A protein surface made of exposed β-strands and loops poses a mixed chemical problem. Backbone groups need hydrogen-bond partners, nonpolar side chains need cover, and nearby charges must not be buried unpaired. Here that surface belongs to an ABC-type transport auxiliary lipoprotein component domain-containing protein from Sphaerotilaceae, and the binder is an 89-residue minibinder. All structures and outcomes below come from computation, not from experiment.

Target sequence: MPGMIDRRPARPLRSMPALLAAMACALLAGCGTPARPLESSLTDMESLQLRSWLSPQLRRNIDLLPVSGGQETSRWWGSRINAMTLNQTYQESLRRLGLMPDVPDTGRYQLQVEVLALAQPNVPVLPEVAISVRYTLTERAAGGGKVLYQRTLRTTQKAGVDDSLNPSEQLRIATEAALRNNIADLIRDLASLSLPV

Starting binder: MTKKELYEEMSKEMKELFDEAIEVAEEMPPAPPNENYGIFIYYDDGGDEDPFNGKPPNADEEIDKKIKALKKKFKRIRKKYEKKFKELQ

In silico complex, binder last:
Amino acid sequence: MPGMIDRRPARPLRSMPALLAAMACALLAGCGTPARPLESSLTDMESLQLRSWLSPQLRRNIDLLPVSGGQETSRWWGSRINAMTLNQTYQESLRRLGLMPDVPDTGRYQLQVEVLALAQPNVPVLPEVAISVRYTLTERAAGGGKVLYQRTLRTTQKAGVDDSLNPSEQLRIATEAALRNNIADLIRDLASLSLPV
Amino acid sequence: MTKKELYEEMSKEMKELFDEAIEVAEEMPPAPPNENYGIFIYYDDGGDEDPFNGKPPNADEEIDKKIKALKKKFKRIRKKYEKKFKELQ
């Protein structure tokens, strides 16, 4: 019977719902992806260079206090930095520099990190991400610690240097770089400290 | 004036606004650890969204006034350039 097999479906053309779903997925994938901890932390090469400048008193001696700042927002088209990402980023950077103690809460020093501001301009308008972070390094002591370093560091990074097709990806990459550079500036400042033995 | 030149002019004014907003954020007292601090996350996407999302938990009345002034300035700049972009069409 020649009619026992239908002609192939004339349309794999329930394509409208599939196309809409694919476009929605692409838009969601490109919009508002949060900064990634490893890409926001110091690279291995940066860590090796900066590590050689740090005084021995800091080695395995910095307890990182929980980072404050960041935002978990319903903004679906901007890059976010949330508290989990920030804590992971600073922990990874300090660990790569050999600054974290082997046992938590045993460091001679405590580092407080406060993310104060993040500016992410629209990509069609000259995009430049800025991040401002306040750092406080205290020496642990009974009866209250002494502040050895306190500074607000501001770093910027232009987005779109590589002209990614996705504006949210451009902003994410710039945000990661701005944060990484902010951390590098902190470490350069710490390397310049005169610390008692 | 070209469309590119107008975008550059707007970008300069928005950058000045964002720098001022960052200075206000830097005046704030410390927030408790692990808190989603009401940070100023600022961006301009050409949309209607308020770039000053959230109020920092440590903001006092003086800082609140500064934030309100920054929001008014943002709306003025956006309206100014929306008009200028329409005039290029």

## Candidate 1: N36I, I39M, D45L

In the starting binder, loop residue N36 grazes the target's G69, G70, Q71 and A83. I39, in the first strand, rests on target G70, and loop residue D45 brushes target N122.

The binder carrying all three substitutions is predicted to bind far worse than the start. No reliable pose emerges, so none can be singled out, and the starting design stays.

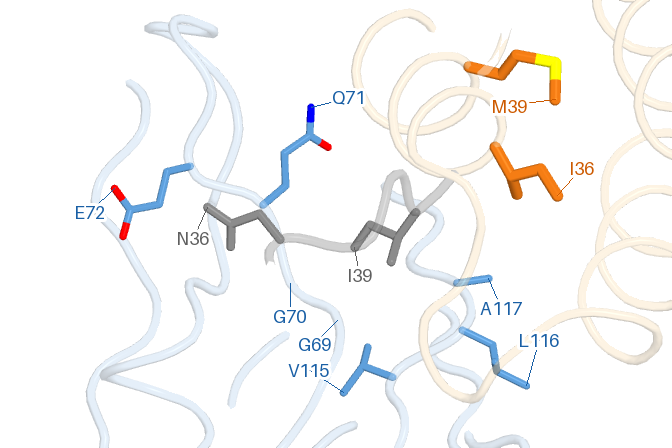
I39M and N36I, overlaid on the earlier pose near target G69, G70, Q71 and L116, with old side chains gray, new ones orange and target residues blue. The close-ups each come from a single predicted structure, whose polar contacts are dashed; the text goes by what most predictions agree on, which may be fewer bonds.

## Candidate 2: Y37G

The binder's loop residue Y37 lies against target G69 and L116.

For the Y37G variant, we'd expect much weaker binding than for the start, which is kept. The complex cannot be placed with confidence. Glycine removes the whole ring and loosens the backbone, so the likely cost is both lost packing and a floppier loop.

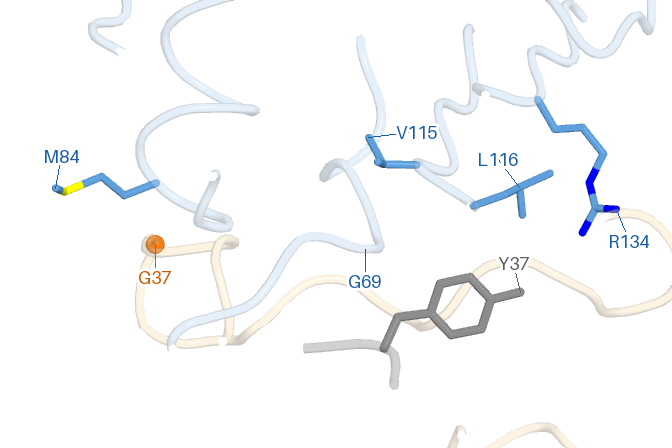
Y37G, overlaid on the earlier pose beside target G69, V115, L116 and R134.

## Candidate 3: N34G, P51Y, D64R

Binder loop residue N34 sits on target P66 and makes a backbone hydrogen bond with V67. P51, in the second strand, and D64, in the second helix, have no lasting target contact.

These substitutions boost predicted affinity, and all three carry forward as the best design so far. The pose shifts, and G34 hydrogen-bonds through its backbone to target P66 and S68. Binder P33 gains contact with target L65, and binder F40 with Q71. Glycine may let the loop fit more closely, while Y51 and R64 make no steady contact, but the three are not tested separately.

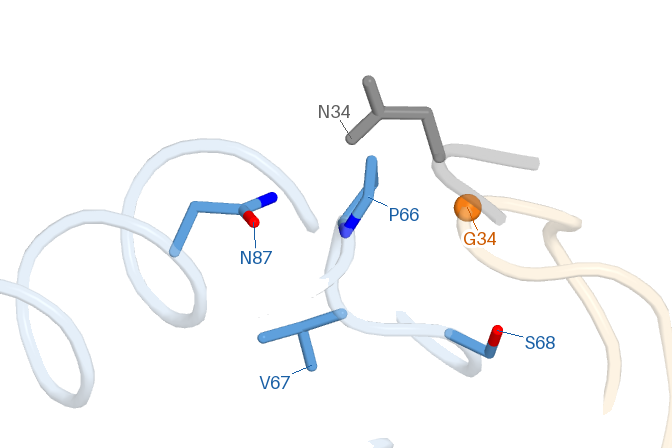
N34G beside target P66, V67, S68 and N87.

## Candidate 4: E35D

The binder's E35, in the same loop, forms a backbone-to-backbone hydrogen bond with target G69.

With E35D in place, modelled binding is about the same as for the best design so far, so it is not adopted. D35 keeps the bond, which probably explains why a shorter acidic side chain serves equally well.

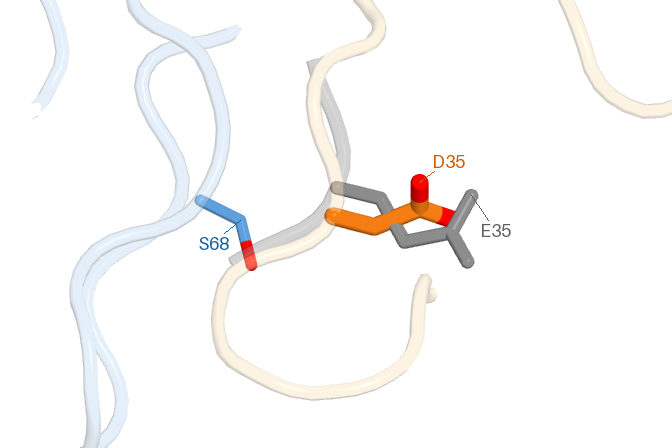
E35D beside target S68.

## Candidate 5: F40N

F40, in the binder's first strand, covers target G69, G70, Q71, V115 and L118.

The call for F40N is that predicted binding is flat, and F40 stays. N40 trades that whole patch for contact with target T73. The contacts don't explain why losing so much packing costs so little.

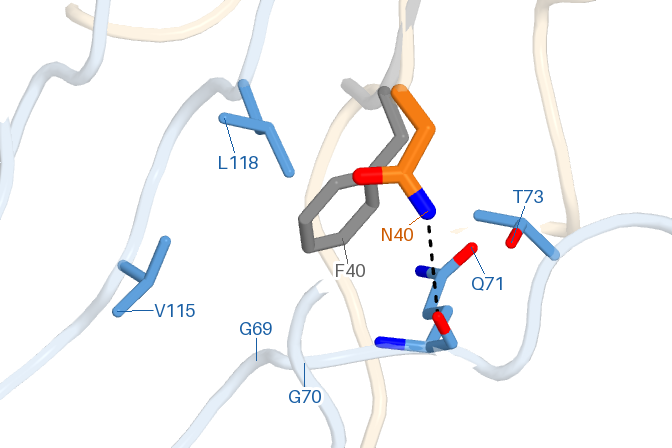
F40N among target G69, G70, Q71, T73, V115 and L118.

## Candidate 6: P30Y

Binder loop residue P30 only skims target E114 and R134.

The P30Y binder is computed to match the best design so far and is set aside. Y30 skims the same residues plus T136, suggesting that the ring finds nothing to settle into.

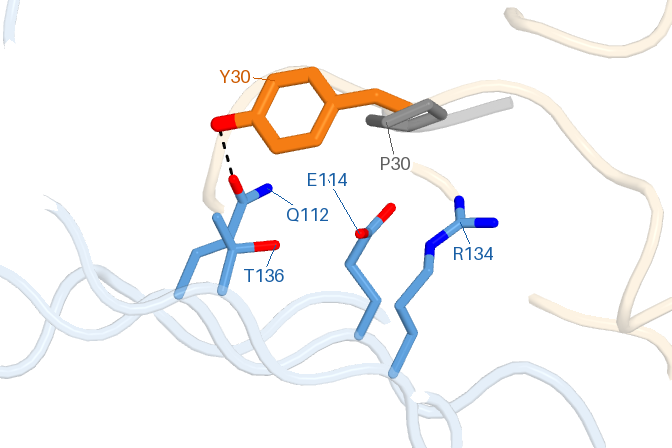
P30Y near target Q112, E114, R134 and T136, with the old binder overlaid on the new pose.

## Candidate 7: Y7I

Y7, in the binder's first helix, leans on target P124.

For Y7I, we'd expect binding on par with the best design so far, which stands. I7 has no steady target contact, while binder F18 picks up target P121 and binder D44 picks up W77. The ring's contact with P124 appears dispensable.

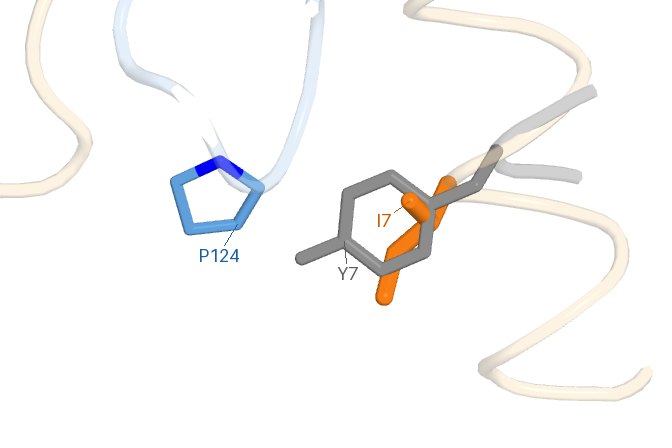
Y7I beside target P124.

## Candidate 8: D19Y, F40Y, I41F

Binder D19, in the first helix, hardly reaches target R154, and F40 covers the patch from G69 to L118 described above. Strand residue I41 touches target A119 and pairs its backbone with L118 and Q120.

The combination leaves predicted affinity about level and is not kept. In a shifted pose, Y19 hydrogen-bonds to target E128 and lies against A130, R154 and T156. Y40 bonds to the G70 backbone but leaves V115 and L118, and F41 retains only the L118 bond. Binder I39 and Y43 also lose backbone bonds, to L118 and N122 respectively. Gains along the helix may be offset by poorer strand pairing.

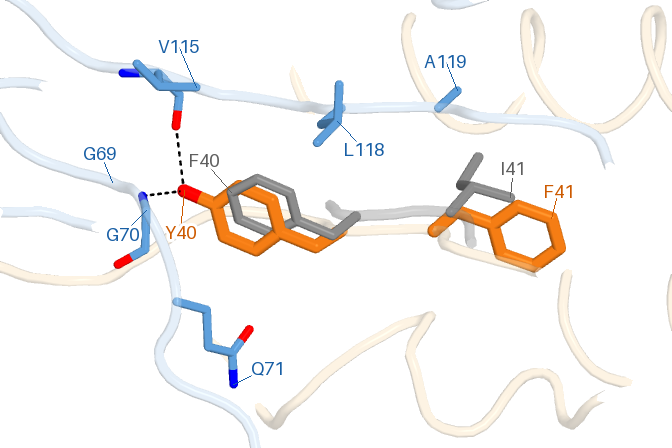
F40Y and I41F near target G69, G70, Q71, V115, L118 and A119.

## Candidate 9: F18Y, P29V, E35K

The binder's helical F18 rests on target A119. In the loop, P29 grazes target E114 and R134, and E35 holds its backbone bond to G69.

With these in place, predicted binding is far weaker than for the best design so far, and they are dropped. There is no dependable pose to inspect. A buried hydroxyl, a lost proline or a reversed charge could each be responsible.

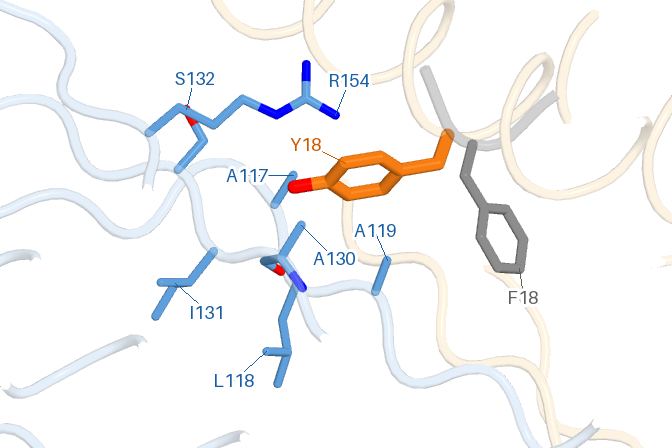
F18Y near target A117, A119, A130 and R154.

## Candidate 10: P29E

This substitution changes only P29, the binder proline that lightly touches target E114 and R134.

Here the computed call is that binding is sharply down, so P29 stays. E29 merely brushes R134. Binder E26 loses its hydrogen bond to target S132 and its salt bridge to R154, bonding to T152 instead, while binder D19 takes up R154. The proline probably shapes the backbone so that E26 meets its partners.

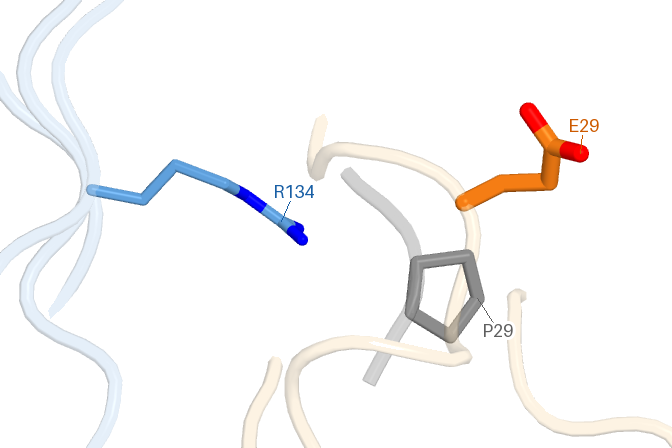
P29E beside target R134.

## Candidate 11: P33N

Binder loop residue P33 nestles against target L65 and P66.

Carrying P33N, the binder is predicted to underperform the best design so far, which is retained. N33 makes no stable contact. Backbone hydrogen bonds also vanish from binder A31 to target Q112 and E114, and from binder P32 to S68, so the effect seems to spread along the loop.

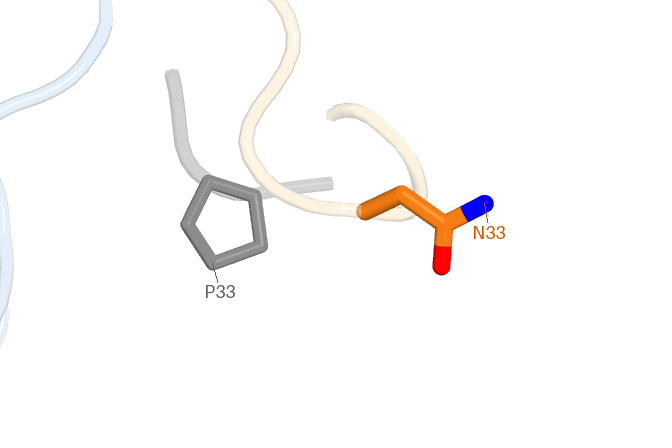
P33N, with the old binder overlaid on the new pose and no target residue close enough to draw.

## Candidate 12: Y7D, E26D, A31E

Binder Y7 touches target P124, and A31 bonds through its backbone to Q112 and E114. E26, in the first helix, lies on target L116 and T152, hydrogen-bonds to S132 and forms a salt bridge with R154.

For this variant, we'd expect far weaker binding than for the best design so far, and it is discarded. No trustworthy pose is found. D26 may be too short for its partners, or E31 may be repelled by target E114, but neither is isolated.

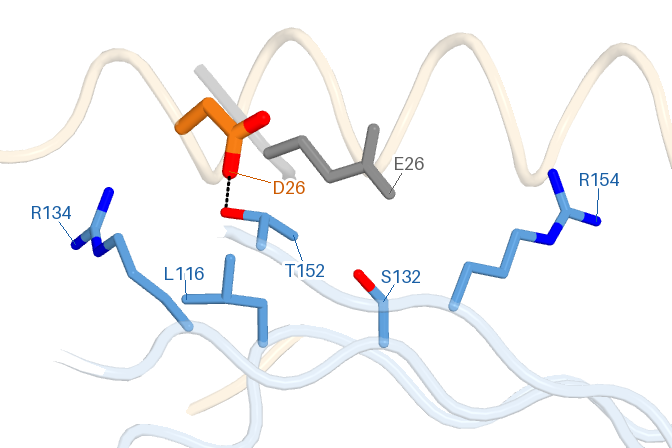
E26D among target L116, S132, R134, T152 and R154.

## Candidate 13: G34I, E35L, G38A

In the binder's loop, G34 makes backbone bonds to target P66 and S68, and E35 to G69. G38 just reaches target V115 and L116.

These substitutions severely compromise predicted affinity and go no further. The pose moves, I34 and L35 lose steady contact, and A38 only grazes G69 and V115. Binder F18 and A25 also leave target A119 and L116. Replacing two glycines may deny the loop the shape it needs, though E35L could contribute too.

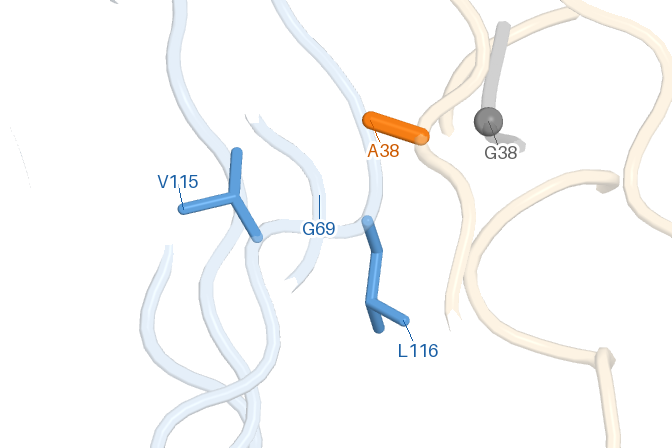
G38A near target G69, V115 and L116, with the old binder overlaid on the new pose.

## Candidate 14: P33Y

The binder's P33, lying on target L65 and P66, now becomes aromatic.

With P33Y in place, modelled binding is weaker than for the best design so far, so proline remains. Y33 still touches both residues, yet A31 and P32 lose the same backbone bonds as with P33N. Together, the two variants suggest that proline's backbone constraint matters beyond its packing.

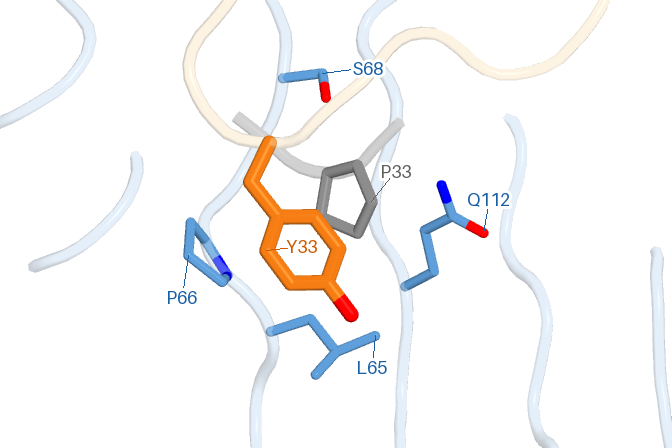
P33Y near target L65, P66, S68 and Q112.

## Candidate 15: N53Y

N53, in the binder's second strand, makes only glancing contact with target Q71.

The call for N53Y is that predicted binding is strongly up, and it is adopted. Y53 has no steady target contact. Binder Y42 gains contact with target L171, while the A31–E114 and P32–S68 bonds and F40's contact with Q71 disappear. These changes don't readily explain the gain. Tyrosine favors β-structure and may steady the binder's strands.

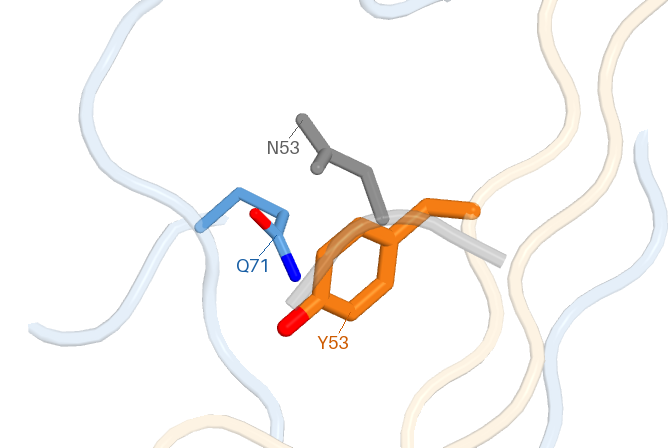
N53Y beside target Q71.

## What this target wants

The best design overall carries N34G, P51Y, N53Y and D64R, and is predicted to bind far better than the start.

Final binder: MTKKELYEEMSKEMKELFDEAIEVAEEMPPAPPGENYGIFIYYDDGGDEDYFYGKPPNADEEIRKKIKALKKKFKRIRKKYEKKFKELQ

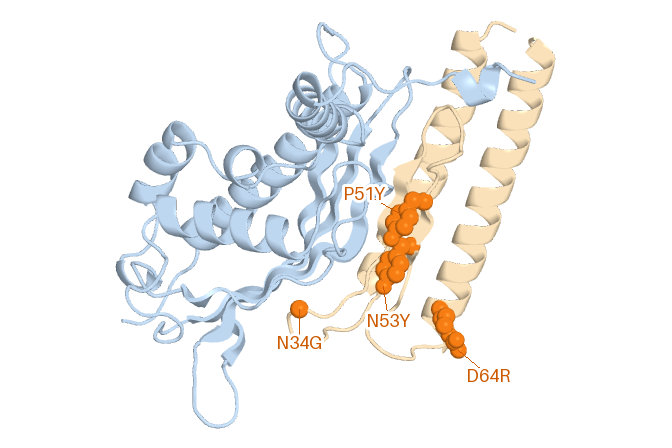
The final complex, with the target pale blue, the binder pale orange and side chains that differ from the start as orange spheres.

The predictions favor a binder that pairs backbone with backbone. Binder I39, I41 and Y43 run along the target from L116 to N122, while G34 and E35 bond to the loop from P66 to G69. On the helix, F18 covers target A119 and P121, and the long acidic E26 reaches S132 and R154, though neither is tested alone.

They also favor proline at binder positions 29 and 33, tyrosine over glycine at 37, and tyrosine at 53. Glycine at 34 and tyrosine at 51, which ends up against target W76 and W77, are supported only together with R64. Positions 7, 30, 35 and 40 tolerate the single substitutions tried. Avoid replacing P29 or P33, stripping the ring from Y37, or adding bulk that gains side-chain contacts at the expense of backbone pairing.